The starting design is an antibody Fv modelled against a serine acetyltransferase from Bacteroidales. Its heavy chain (HC) lies across a helix near the target's N terminus and reaches into neighbouring loops, with the light chain (LC) off to the side.

Target: MAVKELFTFILSDYQRYKGVMGGVKNIVTYLLFGFDHRFNYCFWLRLASQKNLLFPLAIWMHRRLSKKYGIQIPRRCKIGYGFYIGHGIGIVINGGTVIGNNVNISQFLTIGSNKGTPAVIGDNVYIGPNVCIVEDVHIGNNATIGAGSVCTRRSYRCRRSGESDFVQGTGKIYKRPLRC

Starting Fv: VH: EVQLVESGAEVKKPGASVKVSCKASGYYFLLFRIHWVRQAPGQRLEWMGWIDLINRKTKYSQKFQDRVTITRDTSASTAYMELSSLRSEDTAIYYCARQQKIVEPGPPPPRPYFLDYWGQGTLVTVSS VL: QSALTQPASVSGSPGQSITISCTGTSSDFGDYGSVSWFQQHPGKAPKLMLYDVSKRASGVSSRFSGSKSGNTASLTISGLQAEDEADYYCSSFTDDDIDVFGGGTKLTVL

Numbering is sequential along each chain, and residues without HC or LC belong to the target. HC Y28, HC L30, HC L31 and HC I54 cover the helix around T8 and L11. HC D52 hydrogen-bonds to Y81, and the proline-rich CDR-H3 extends to N104 and Y126.

All structures and outcomes here are computed, with no experimental confirmation. Each variant is compared with its parent, the best design so far.

## HC 101 and 110

Is HC K101Y + HC P110K predicted to outperform the starting design? Yes, by far, and it becomes the parent.

The lysine only grazes Y81, whereas the tyrosine packs against it and makes a backbone hydrogen bond to N102. The pose shifts, bringing HC I102 onto Q15, R16 and Y81. HC 110 makes no steady contact either way, so the aromatic ring is the likelier cause.

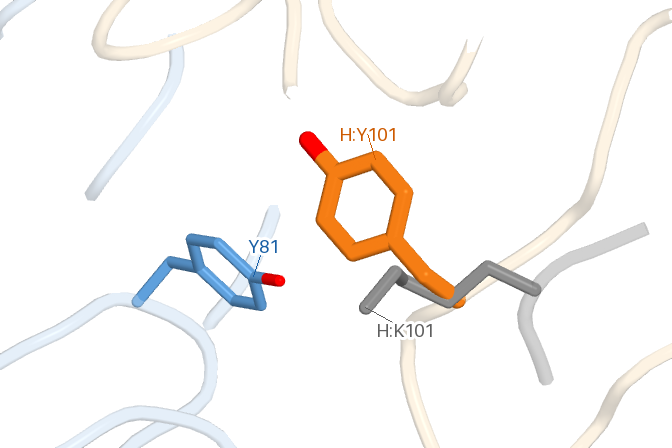
HC K101Y beside Y81, with the old side chain gray, the new one orange and target residues blue. Dashes in these pictures mark polar contacts in a single prediction; some don't hold up in repeat predictions, and the text doesn't count them.

## HC 103 and 105

Is HC V103Y + HC P105W an improvement or a regression in predicted binding? A large regression.

HC V103 packs against R16 and N102 and hydrogen-bonds to both through its backbone; tyrosine keeps only the N102 packing. Tryptophan trades the proline's R16 and Y84 contacts for Y17. The rings may be too bulky here.

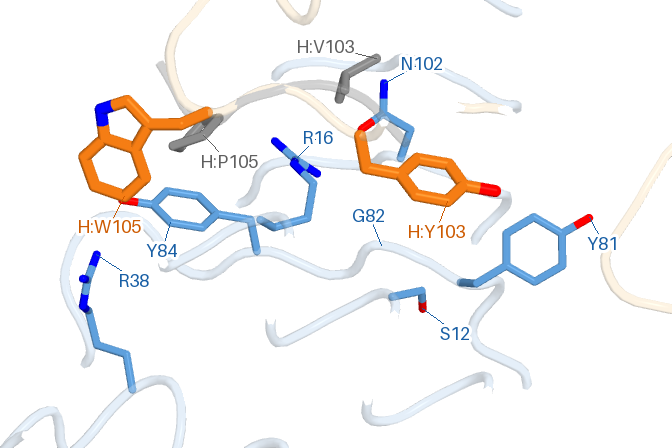
HC V103Y + HC P105W near R16, Y84 and N102.

## HC 101 and 111, LC 95

Does the model find HC Y101D + HC R111L + LC D95F beneficial, detrimental or neutral? Highly detrimental.

No reliable pose emerges. In the parent, these positions contact Y81 and N102, N124, and N142 respectively. Swapping a ring for a charge and charges for hydrophobic groups may mismatch several sites at once.

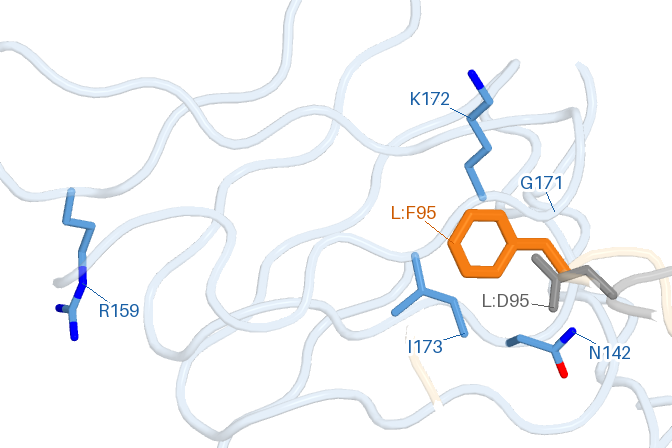
LC D95F near N142 and R159.

## HC 54, 99 and 100, LC 57

Should HC I54L + HC Q99A + HC Q100N + LC A57P help or hurt binding? It is predicted to help, and carries forward.

Leucine keeps the isoleucine's packing on T8, F9 and Y81 and adds E5, perhaps because it branches farther from the backbone. The other replacements make little or no contact. The pose also shifts, with new hydrogen bonds from HC N55 to N101 and HC Y101 to Q15, so credit is hard to assign.

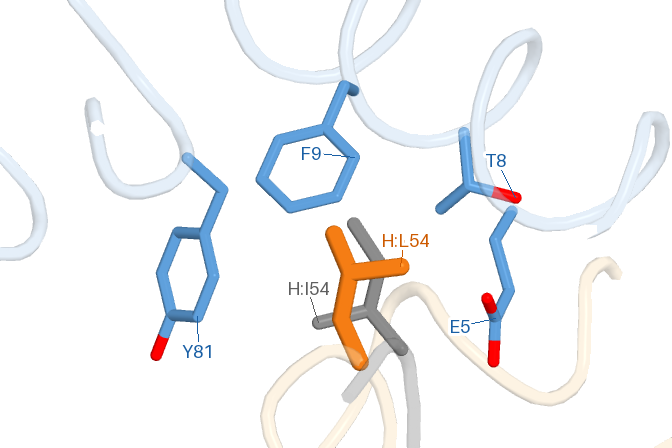
HC I54L among E5, T8, F9 and Y81.

## HC 28 and LC 31

Does HC Y28D + LC D31R beat the parent in predicted binding? Yes, and it takes over as parent.

Aspartate gives up the tyrosine's packing on F7 and L11, only brushing K4 and L11. LC R31 reaches N142, where the old aspartate had no steady contact, and HC D52 gains a hydrogen bond to N101. These gains may outweigh the lost ring.

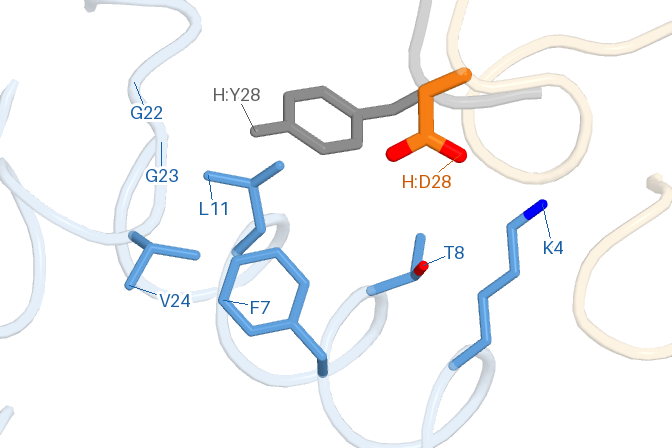
HC Y28D near K4, F7, T8 and L11.

## HC 32, 54, 105 and 109

Is HC F32A + HC L54S + HC P105Q + HC P109K a predicted step forward or back? A long step back.

The model cannot place this variant confidently. The replaced side chains pack on M21, the patch around F9, G19 and the loops around Y126, respectively. Losing so much nonpolar surface together is a plausible cause.

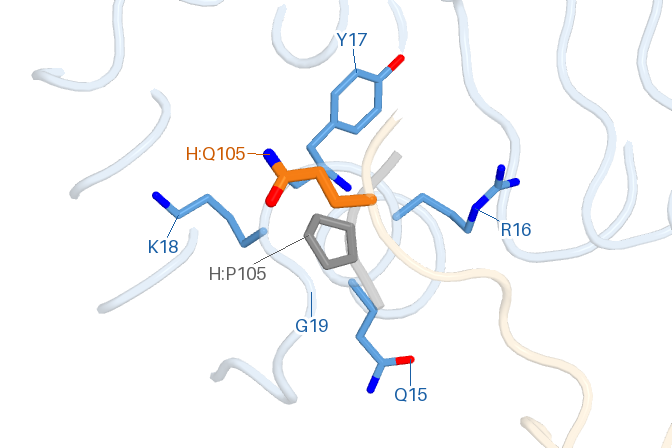
HC P105Q beside the stretch from Q15 to G19.

## HC 28 and 105

Is HC D28R + HC P105W expected to be beneficial, detrimental or neutral? Strongly detrimental.

There is no dependable pose to inspect. Arginine would put positive charge near K4, and tryptophan replaces a compact proline resting on G19. HC P105W again accompanies a large loss, though never on its own.

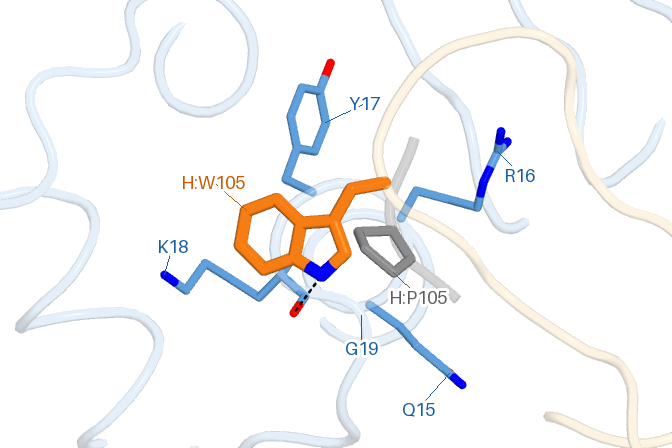
HC P105W near R16, Y17 and G19.

## LC 31 and 95

Does LC R31L + LC D95Q help or hurt predicted binding? It hurts.

Leucine loses the arginine's contact with N142. Glutamine retains the backbone hydrogen bond to N142 but, being neutral, gives up the salt bridge with R159. CDR-H3 also loses contacts, suggesting that these LC charges help seat the Fv.

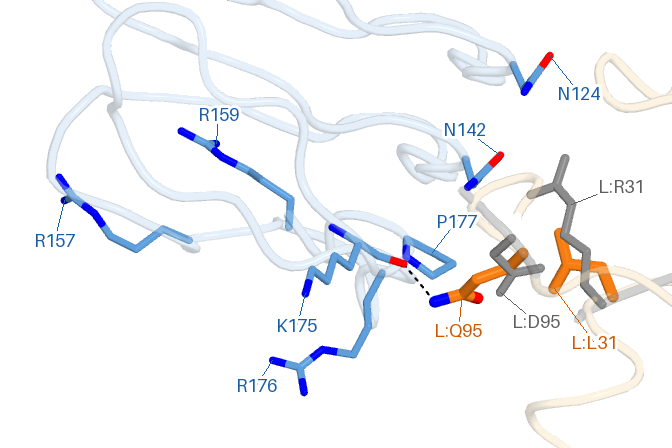
LC R31L + LC D95Q near N142 and R159.

## HC 101 and 106

Is HC Y101M + HC G106L computed to bind better than the parent? No, far worse.

HC Y101 has no steady contact in this parent, while methionine reaches Y81 and N102 in a shifted pose. Leucine, however, loses the glycine's backbone hydrogen bonds to R16, possibly because the loop needs glycine's flexibility to make them.

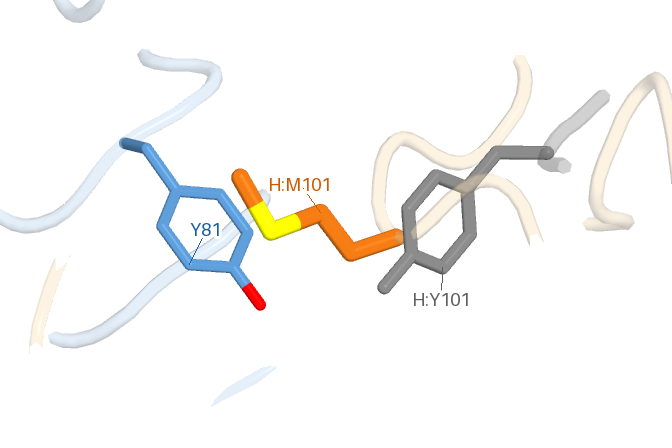
HC Y101M beside Y81, with the old binder laid onto the new pose.

## HC 101 and 109

Does HC Y101L + HC P109A improve or worsen predicted binding? It worsens it greatly.

Leucine merely skims N102. Alanine keeps V125 and Y126 but loses the proline's packing on N102, N104 and N124, and HC G106 lets go of R16. Proline may both fill this site and hold the loop's shape.

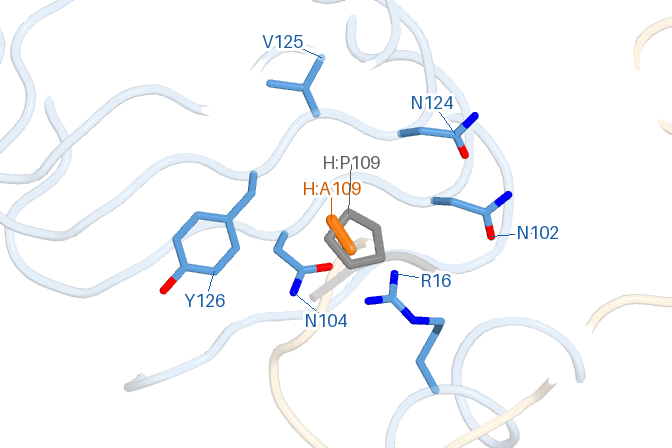
HC P109A among N102, N104, N124, V125 and Y126.

## HC 101, 104 and 108, LC 31

Does HC Y101R + HC E104Y + HC P108I + LC R31K look beneficial, detrimental or neutral in the model? Very detrimental.

HC R101 gains a hydrogen bond to Q15, HC I108 gains a backbone one to R16, and HC 104 stays peripheral. But lysine loses the arginine's N142 contact, HC D52 releases N101, and HC P107 leaves Y126. The new bonds apparently cannot compensate.

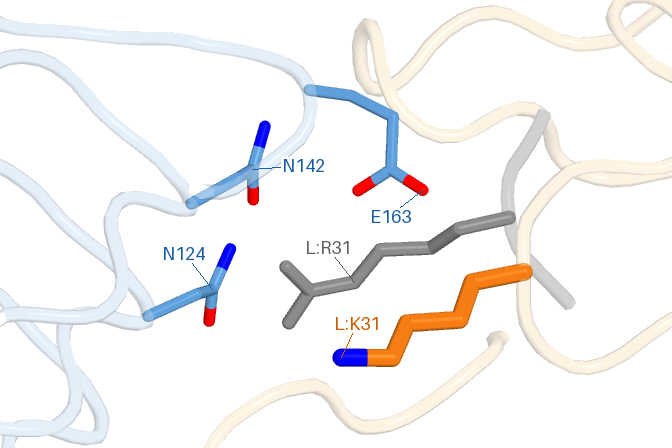
LC R31K near N124, N142 and E163.

## HC 112 and 113, LC 99

Is HC P112I + HC Y113E + LC D99F expected to help or hurt? It helps, and becomes the parent.

None of these positions steadily touches the target before or after, so any effect is presumably indirect. Elsewhere, HC D28 gains a hydrogen bond to T8, HC V103 packs on R16 and HC P107 reaches T144, while HC R72 loses its salt bridge with E5.

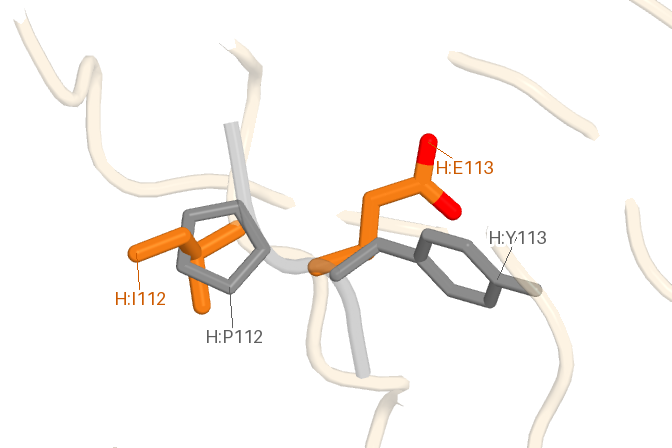
HC P112I + HC Y113E, with no target residue close enough to draw.

## HC 30 and 52, LC 95 and 97

Is HC L30A + HC D52H + LC D95H + LC D97Q predicted to outdo the parent? No, it falls far short.

The variant finds no convincing pose. Alanine removes a side chain covering K4, E5 and T8, and histidine replaces the aspartate bonded to Y81 and N101. The LC replacements alter the edge near N142 and N124, so the cause remains uncertain.

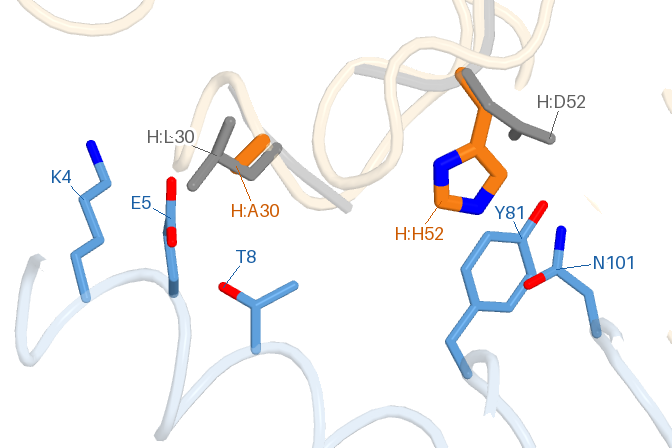
HC D52H + HC L30A near K4, E5, T8, Y81 and N101, with the variant laid onto the parent's pose.

## HC 52 and LC 31

Is HC D52N + LC R31H a predicted improvement or regression? A severe regression.

No trustworthy pose results. LC R31 only brushes S161 and G162 in this parent, which points toward HC 52. Asparagine keeps aspartate's size but loses its charge and turns an acceptor into a donor, perhaps spoiling the bonds to Y81 and N101.

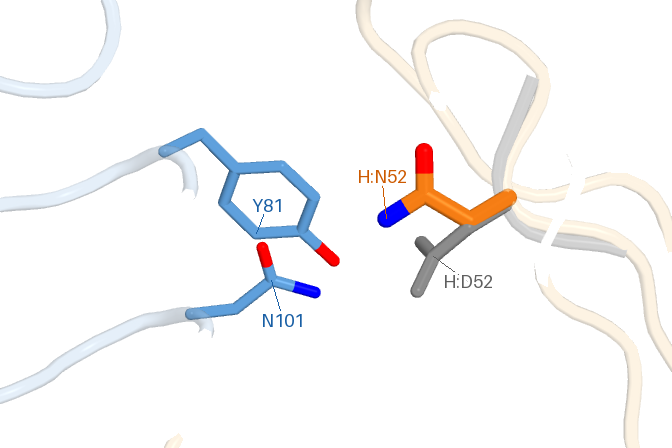
HC D52N beside Y81 and N101, with the variant laid onto the parent's pose.

## HC 54, 101 and 103

Does the prediction make HC L54M + HC Y101A + HC V103S beneficial, detrimental or neutral? Deeply detrimental.

The binding pose is unresolved. Alanine and serine strip away side chains covering Q15, R16 and M21, while flexible methionine may fit less snugly than leucine against F9 and Y81.

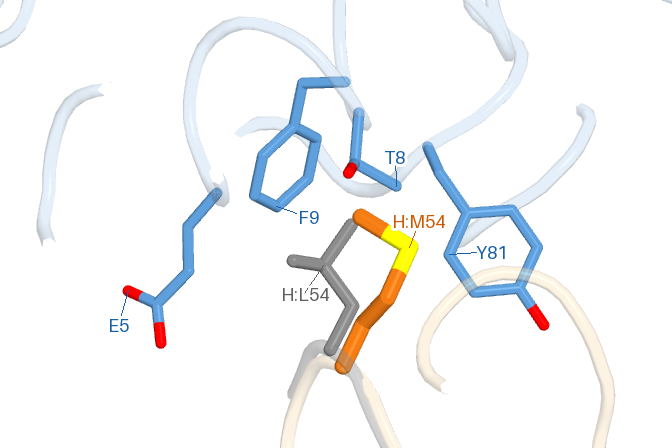
HC L54M among E5, T8, F9 and Y81.

## HC 100 and LC 96

Does HC N100D + LC D96Y help or hurt in the model? It hurts.

HC 100 loses a faint touch on M21, and LC 96 goes from grazing N142 to packing on G162. Meanwhile HC D28 releases T8, HC P107 leaves T144 and HC P108 leaves N142, which may cost more than the new packing provides.

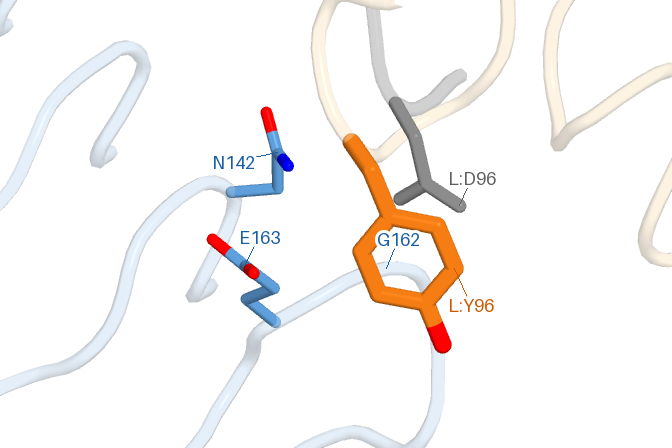
LC D96Y near N142, G162 and E163.

## HC 57 and 101

Is HC K57R + HC Y101F predicted to outperform the parent? No, it underperforms by a wide margin.

Arginine preserves the salt bridge with D123. Phenylalanine still packs on Q15 and M21 but lacks the hydroxyl and loses the Q15 hydrogen bond, and HC V103 slips off R16. The hydroxyl is the likeliest explanation, though it is not tested alone.

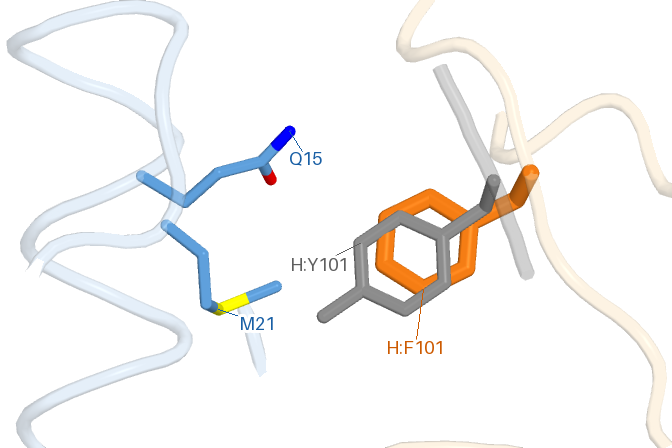
HC Y101F beside Q15 and M21.

## What the target wants

The best design combines HC Y28D + HC I54L + HC Q99A + HC Q100N + HC K101Y + HC P110K + HC P112I + HC Y113E + LC D31R + LC A57P + LC D99F. It has a confidently modelled interface and is predicted to bind far better than the start.

Best Fv: VH: EVQLVESGAEVKKPGASVKVSCKASGYDFLLFRIHWVRQAPGQRLEWMGWIDLLNRKTKYSQKFQDRVTITRDTSASTAYMELSSLRSEDTAIYYCARANYIVEPGPPPKRIEFLDYWGQGTLVTVSS VL: QSALTQPASVSGSPGQSITISCTGTSSDFGRYGSVSWFQQHPGKAPKLMLYDVSKRPSGVSSRFSGSKSGNTASLTISGLQAEDEADYYCSSFTDDDIFVFGGGTKLTVL

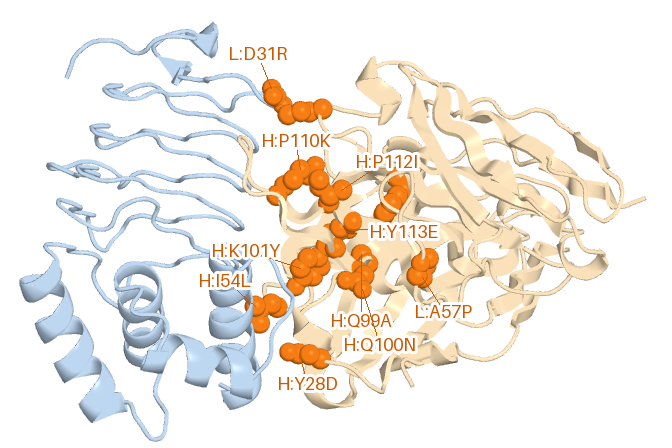
The final complex, with the target pale blue, the binder pale orange and side chains that differ from the start as orange spheres.

The predictions favor leucines at HC 30, 31 and 54 over the helix around T8, with HC F32 on M21. Beside them, they favor polar partners: HC D52 for Y81 and N101, HC N55 for N101, HC D28 for T8 and a positive charge at HC 57 for D123.

In CDR-H3, they favor tyrosine at HC 101, offering both a ring and a hydroxyl near Q15, and compact valine at HC 103. Prolines at HC 107 to 109 cover the loops around Y126 and N142, with LC D95 bonding to N142 at the edge.

Because replacements come in groups, the cautions are inferences. The predictions argue against bulky residues at HC 103, 105 and 106, shrinking the nonpolar contacts, removing the charge at HC D52, and replacing HC Y101, even with phenylalanine.